# Minibinder variants against the Dbp5 ATP-binding domain

The target was the helicase ATP-binding domain of the ATP-dependent RNA helicase Dbp5 from Aspergillus oryzae. The site comprised a largely nonpolar helical face with neighboring loops and strands, and the binder was a 73-residue minibinder. All structures and outcomes were computed, and none was measured experimentally.

Target sequence: LLLNNPPKNLVGQSQSGTGKTAAFVLNALSRLDLSTEQAQKTPQALILAPTRELARQIVGVIQCMGQFLDGLNVSTAVPADTNSRHSKIESSVVVGTPGTVMDMIRKRVMVANKLKVLVLDEADNMLDQQGLGDQCIRVKALLPKDIQVVLFSATFPTHVHQYASKFAPQANEL

Starting binder sequence: SEKYRMPILQGFMNGDPGLRDKANRVVRRMLRRYLSKIPKKEDKLRFLKIFRKEFGGDFDSVFDELLEEVRNE

Folding the sequences together gives this model.
């Protein structure tokens, strides 16, 4: 289950709705170490979404659900407008799109070595957009090998099912 | 359970009592871990009252149990 230590991977099927988001947000927040300022500023949970709009929506849920946690900060890692510069990520939770997150990790804007949880939301929509599935795999390859992988999708046609088996191997489907 | 489903939610919707019990145990454990990170008792109570709706009422018995536990802290 989600709370094992080390927790098993999870693959879930859910149509869009707040219950799915609440579940993976609660799982991510429950695993954070916020005991020191250094830990509060170091990414520990990464959530990948197919669009900027979904990423921002997820950030809102995290901020609402985490409002009672001292030291919680959330960063959005999505394509910036033309006048933005990326400053170093100094938050325990990062939500973003695969390409931007990959770029931030490669440029050391985001440190990835303390990540405990990786969530891939809307995997079917990721695979419908050219290149996003490959980018998620590339992001995962940059992360600690013992990370918990959580994948959600509304549908599981054969190609999504095959992708999920590789992305989240030996997942607990309870 | 099938790989295409989230078995906890699917079992609850299908009315399987064994899967409901498992789902309740998972959610209870997850919520207890999360609540332990909230320093103030009053904030734990506010979280439980506000966010049971995010689970669609499916776990109301778990939220009621945890509210009682927090009140008795």

Each candidate was made from, and compared with, the best design so far, called the parent.

## Helices 2 and 3 against the target's helical face

Candidate 1 combined Met30 to Ala and Arg33 to His in binder helix 2. Met30 had rested on target Leu3, Leu26 and Asn27, while Arg33 had hydrogen-bonded to the backbone of target Ser30, near the like-charged target Arg31. Predicted affinity decreased. The binder could not be placed reliably, so lost nonpolar packing and a lost hydrogen bond both remained possible causes.

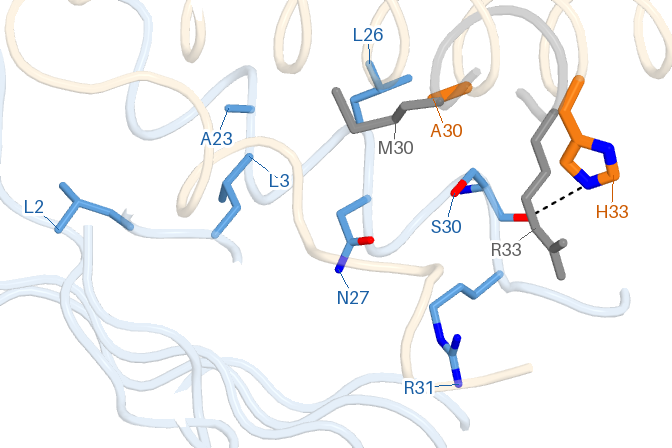
Binder Met30 to Ala and Arg33 to His near target Leu26, Asn27, Ser30 and Arg31, with old side chains gray, new ones orange and target residues blue. Each close-up shows one of several predicted models, with close polar atoms joined by dashes; a bond that most other predictions lack is treated as absent in the text.

Candidate 2 carried Glu2 to Ile, at a loop position without steady target contact, and Arg33 to Ala, at the residue bonded to target Ser30. It was a poorer predicted binder. Ile2 stayed unengaged, Ala33 only grazed Ser30, and the pose shifted to add helix 3 contacts with target Leu26, Met65 and Phe68. These may not have compensated for the missing hydrogen bond.

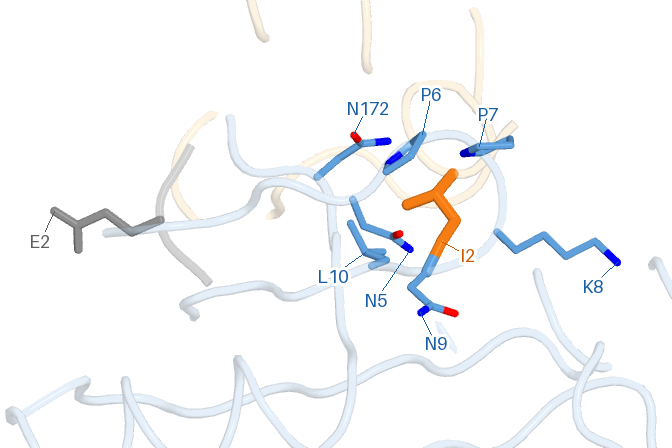
Binder Glu2 to Ile near target Asn5 through Leu10, with the parent laid onto the new pose.

In candidate 3, Phe51 to Arg replaced a helix 3 ring that lay against target Cys64 and Met65. Predicted affinity decreased sharply. No dependable pose emerged, but a charged group would probably be costly to bury against these nonpolar, sulfur-containing side chains.

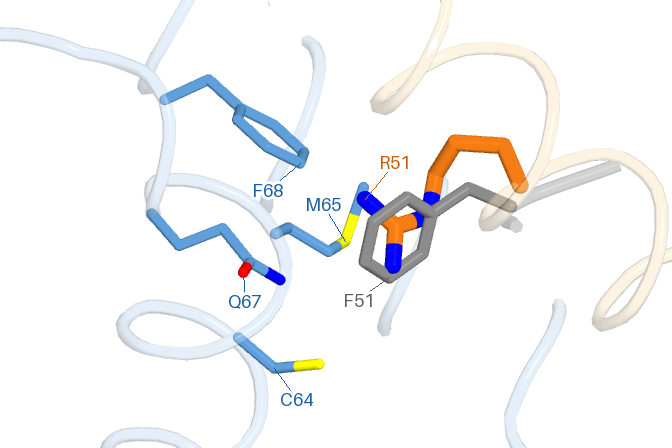
Binder Phe51 to Arg near target Cys64, Met65 and Phe68, with the candidate laid onto the parent's pose.

Candidate 4 changed Asp43 to Met, where helix 3 met target Phe68. The mutation was computed to be unfavorable, and the binder's placement became uncertain. Methionine ordinarily suits an aromatic neighbor, so the contacts did not explain this result.

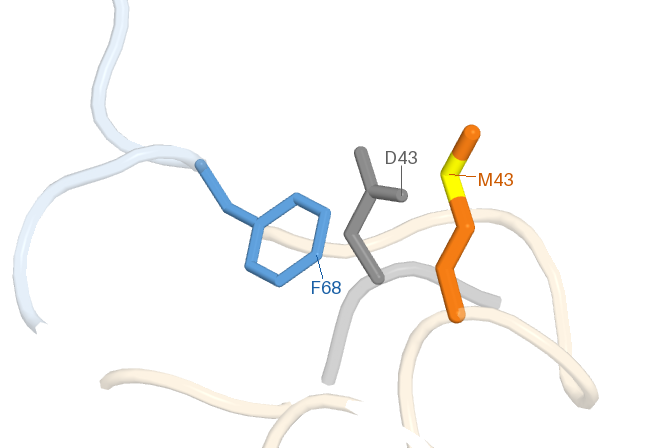
Binder Asp43 to Met beside target Phe68.

Candidate 5 paired Met30 to Ile with Lys37 to Arg in helix 2. Met30 had touched target Leu3, Leu26 and Asn27, and Lys37 had contacted target Ser30 and hydrogen-bonded to the backbone of target Leu32. By the model, this candidate was less likely to bind. Ile30 reached target Leu2 and Leu26, while Arg37 kept the hydrogen bond but left Ser30. Both mutations preserved chemical class, suggesting that shape mattered at one or both positions.

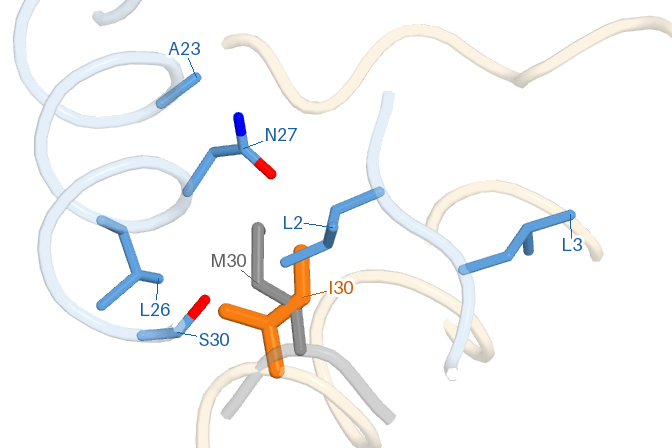
Binder Met30 to Ile among target Leu2, Leu3, Leu26 and Asn27.

## The binder's aromatic positions

Candidate 6 introduced Ile8 to Phe in helix 1 and Tyr34 to Trp in helix 2. Ile8 had touched target Leu174. Tyr34 had sat among target Leu26, Leu29, Ser30 and Leu69, with a hydrogen bond to the backbone of target Met65. Predicted affinity decreased, and no reliable complex was obtained. Either enlarged side chain may have crowded the interface.

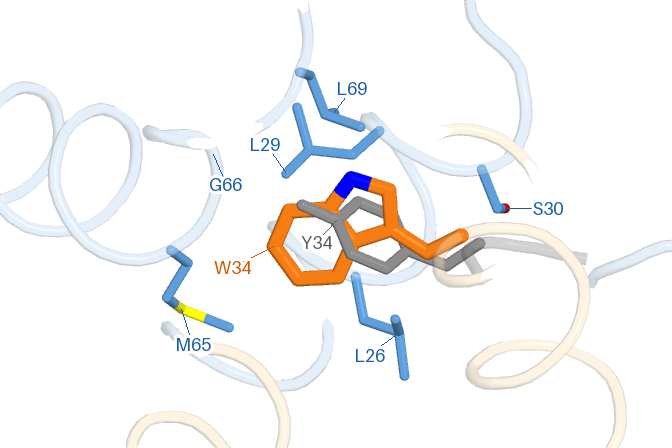
Binder Tyr34 to Trp among target Leu26, Leu29, Ser30, Met65 and Leu69.

Candidate 7 combined Tyr34 to Gln with Phe51 to Asp, replacing the rings that faced the target's leucine cluster and its Cys64 and Met65, respectively. It was a far poorer predicted binder. Its contacts could not be assigned, but polar groups plausibly suited these nonpolar surfaces badly. The share of each mutation was unknown.

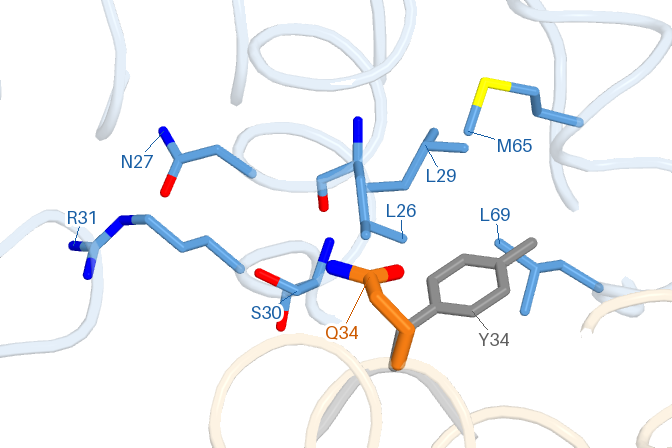
Binder Tyr34 to Gln near target Leu26, Leu29 and Leu69, with the candidate laid onto the parent's pose.

In candidate 8, Phe47 to Tyr added a hydroxyl to a helix 3 ring lying against target Met65 and Phe68. This was computed to be unfavorable. The pose was unresolved, although a hydroxyl buried without a hydrogen-bonding partner could account for the loss.

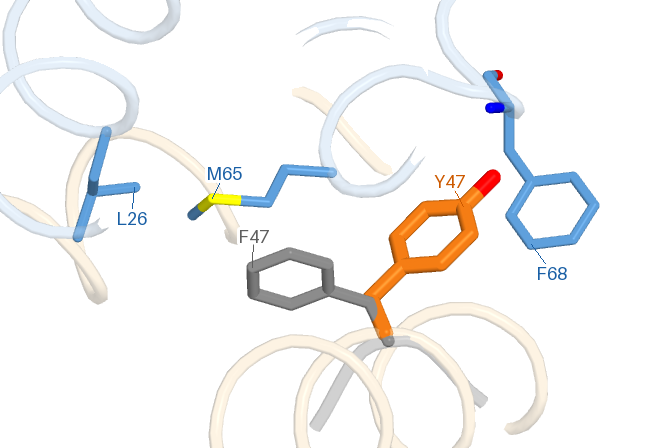
Binder Phe47 to Tyr near target Leu26, Met65 and Phe68.

Candidate 9 carried Tyr4 to Phe, at a helix 1 contact with target His161, and Asp43 to Leu, beside target Phe68. Predicted affinity decreased. Both new residues kept those partners, and Phe4 added a backbone hydrogen bond to His161. Binder Leu19, Ile50 and Glu54 also gained contacts with target Leu174, Phe68 and Met65, respectively. These added contacts left the decline unexplained.

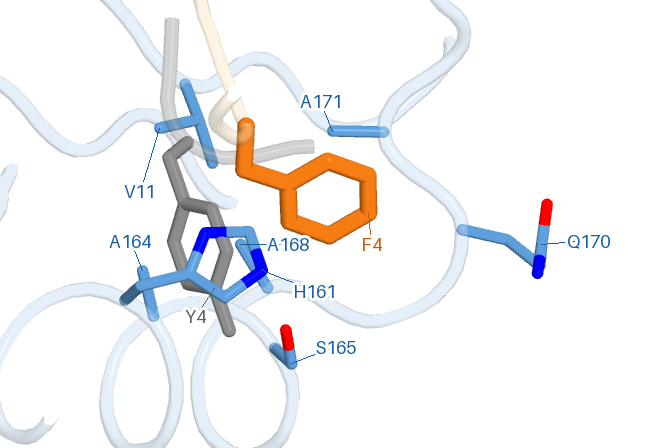
Binder Tyr4 to Phe near target His161, Ala164 and Ser165, with the parent laid onto the new pose.

Candidate 10, still derived from the starting design, changed only Tyr34 to Val, removing the side chain that lay in the target's leucine cluster and bonded to its Met65 backbone. Predicted affinity increased greatly, and this candidate became the parent. Val34 fitted against target Leu29, Ser30 and Leu69. In a shifted pose, binder Met30 gained target Ser30 as binder Lys37 lost its packing there, while binder Ile38 and Ile50 reached target Leu69 and Phe68, respectively. A compact nonpolar residue probably let both helices settle more favorably, outweighing the lost hydrogen bond.

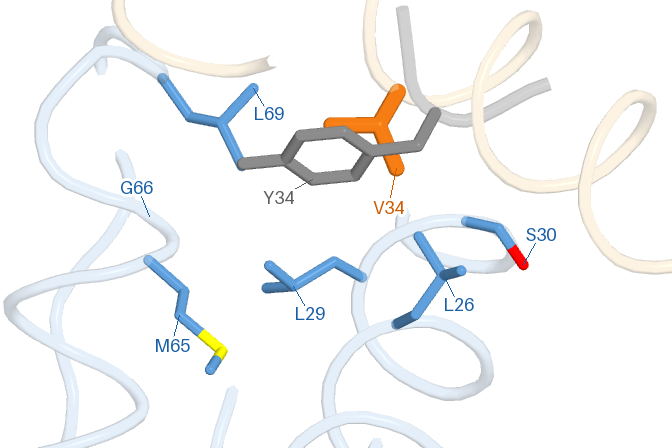
Binder Tyr34 to Val among target Leu26, Leu29, Ser30, Met65 and Leu69.

## Helix 1, the loops and the central patch

Candidate 11 changed Asp58 to Phe at a binder loop position with no persistent target contact. Predicted affinity was essentially unchanged, and the parent was retained. Although the pose shifted and binder Pro7 met target Leu174, Phe58 found no steady partner, which probably explained the neutral result.

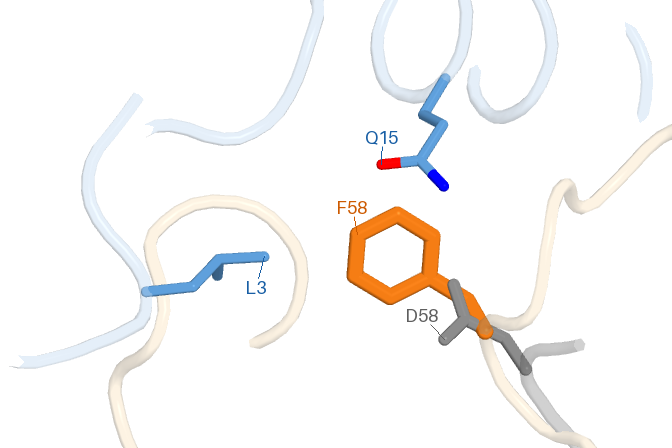
Binder Asp58 to Phe, shown with target Leu3 and Gln15.

Candidate 12 combined Asn14 to Phe, at a helix 1 contact with target Leu2, and Asp43 to Val, against target Phe68. It was less likely to bind, by the model. Phe14 made no lasting contact, and Val43 stayed on Phe68. As the pose moved, binder Lys37 lost target Leu69 and binder Ile38 lost target Phe68. Loosening along this target loop may have contributed, though neither mutation could be singled out.

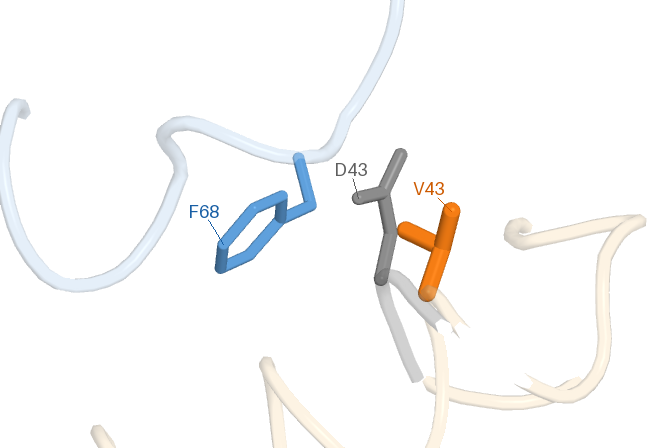
Binder Asp43 to Val beside target Phe68.

Candidate 13 carried Glu2 to Met and Val34 to Gln. Glu2 had only brushed target Ala171, whereas Val34 had engaged target Leu29, Ser30 and Leu69. The pair was computed to be strongly unfavorable. Met2 skimmed target Thr158 and His161, and Gln34 retained only Leu29. The shifted pose added contacts through binder Pro7 and Ile50, but binder Arg33 left Ser30, and binder Lys37 lost both Leu69 and a hydrogen bond to the Ser30 backbone. A polar amide at position 34 may have unseated helix 2, consistent with candidate 7, although glutamine was never tested alone.

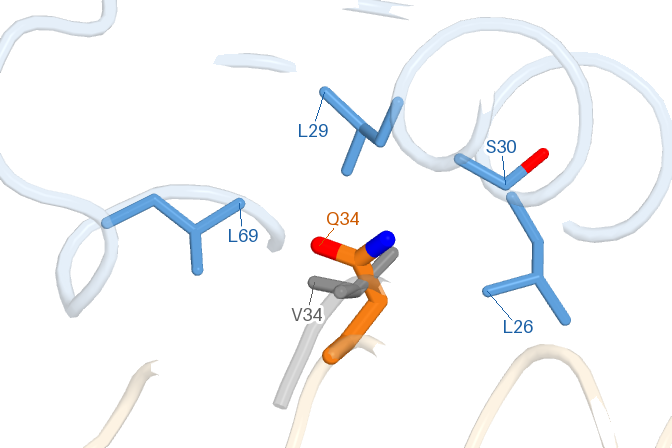
Binder Val34 to Gln among target Leu26, Leu29, Ser30 and Leu69.

Candidate 14 paired Pro7 to Val in helix 1 with Phe51 to Val. In the parent, Pro7 lightly touched target Leu10, and Phe51 lay on target Leu26, Leu29 and Met65. The result was a better predicted binder and became the parent. After a shift in pose, Val7 grazed target Ala171 and Asn172, and Val51 rested on Met65. Position 51 thus appeared to need nonpolar character more than a ring, given the results with arginine and aspartate. Removing proline might also have steadied helix 1, but the two effects were not separated.

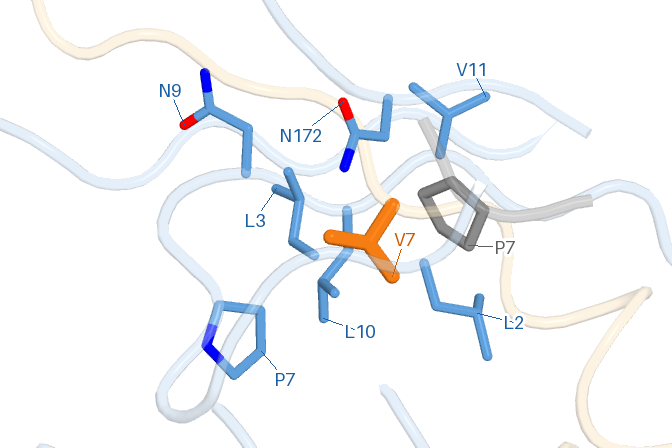
Binder Pro7 to Val near target Asn9, Leu10, Val11 and Asn172.

Candidate 15 combined Arg5 to Asp in helix 1 with Asp58 to Phe. Arg5 had made glancing contact with target Val149 and Ala171, and Asp58 had no steady partner. Predicted affinity increased, and both mutations were kept. Asp5 just reached target Arg31, while Phe58 remained unengaged. In the new pose, binder Tyr4 met target Leu174, binder Gln10 hydrogen-bonded to the backbone of target Leu151, and binder Arg33 no longer lay close to Arg31. Better charge matching around Arg31 was a plausible cause. Asp58 to Phe alone had been neutral, which pointed toward Asp5, although that comparison used an earlier parent.

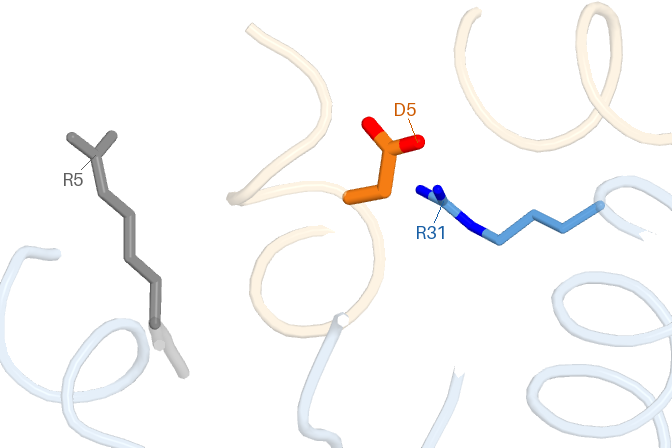
Binder Arg5 to Asp near target Arg31, with the parent laid onto the new pose.

## The interface as a whole

Candidate 15 was the best design overall and a far better predicted binder than the start, with a confidently modelled interface. It carried Arg5 to Asp, Pro7 to Val, Tyr34 to Val, Phe51 to Val and Asp58 to Phe.

Final binder sequence: SEKYDMVILQGFMNGDPGLRDKANRVVRRMLRRVLSKIPKKEDKLRFLKIVRKEFGGFFDSVFDELLEEVRNE

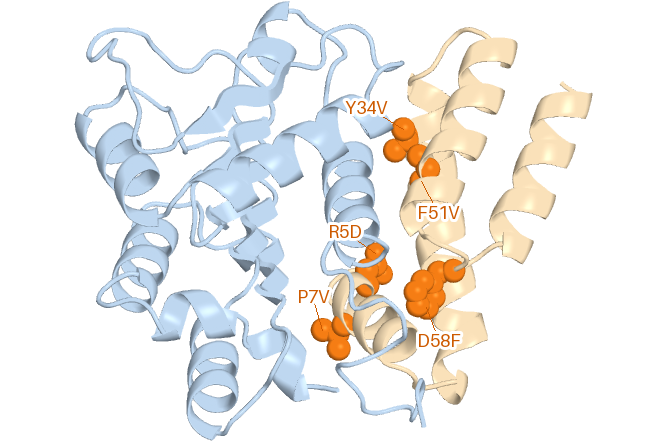
The final complex, with the target pale blue, the binder pale orange and side chains that differ from the start as orange spheres.

The predictions favored a nonpolar center with well-fitted side chains, above all a small hydrophobic residue at binder position 34 against target Leu29, Ser30 and Leu69. Around it, binder Met30, Leu31 and Phe55 covered target Leu26, while binder Ile38, Phe47, Ile50 and Val51 together covered target Cys64, Met65, Phe68 and Leu69. In helix 1, binder Met6 lay among target Ala23, Phe24, Asn27, Val150 and Phe152, though it was never varied.

Polar contacts bordered this center. Binder Lys37 bonded to the target backbone at Leu29, Ser30 and Leu32, binder Gln10 and Asn14 bonded to target Leu151 and Lys20, respectively, and binder Glu2 formed a salt bridge with target Arg31.

The predictions therefore favored acidic residues near target Arg31 and retention of binder Phe47 and Asp43, as well as Met30, Arg33 and Lys37 on the weaker evidence of paired mutations. They disfavored bulky or polar residues at binder position 34, charge at 51, a hydroxyl on the ring at 47 and, for reasons the contacts did not reveal, nonpolar replacements at 43.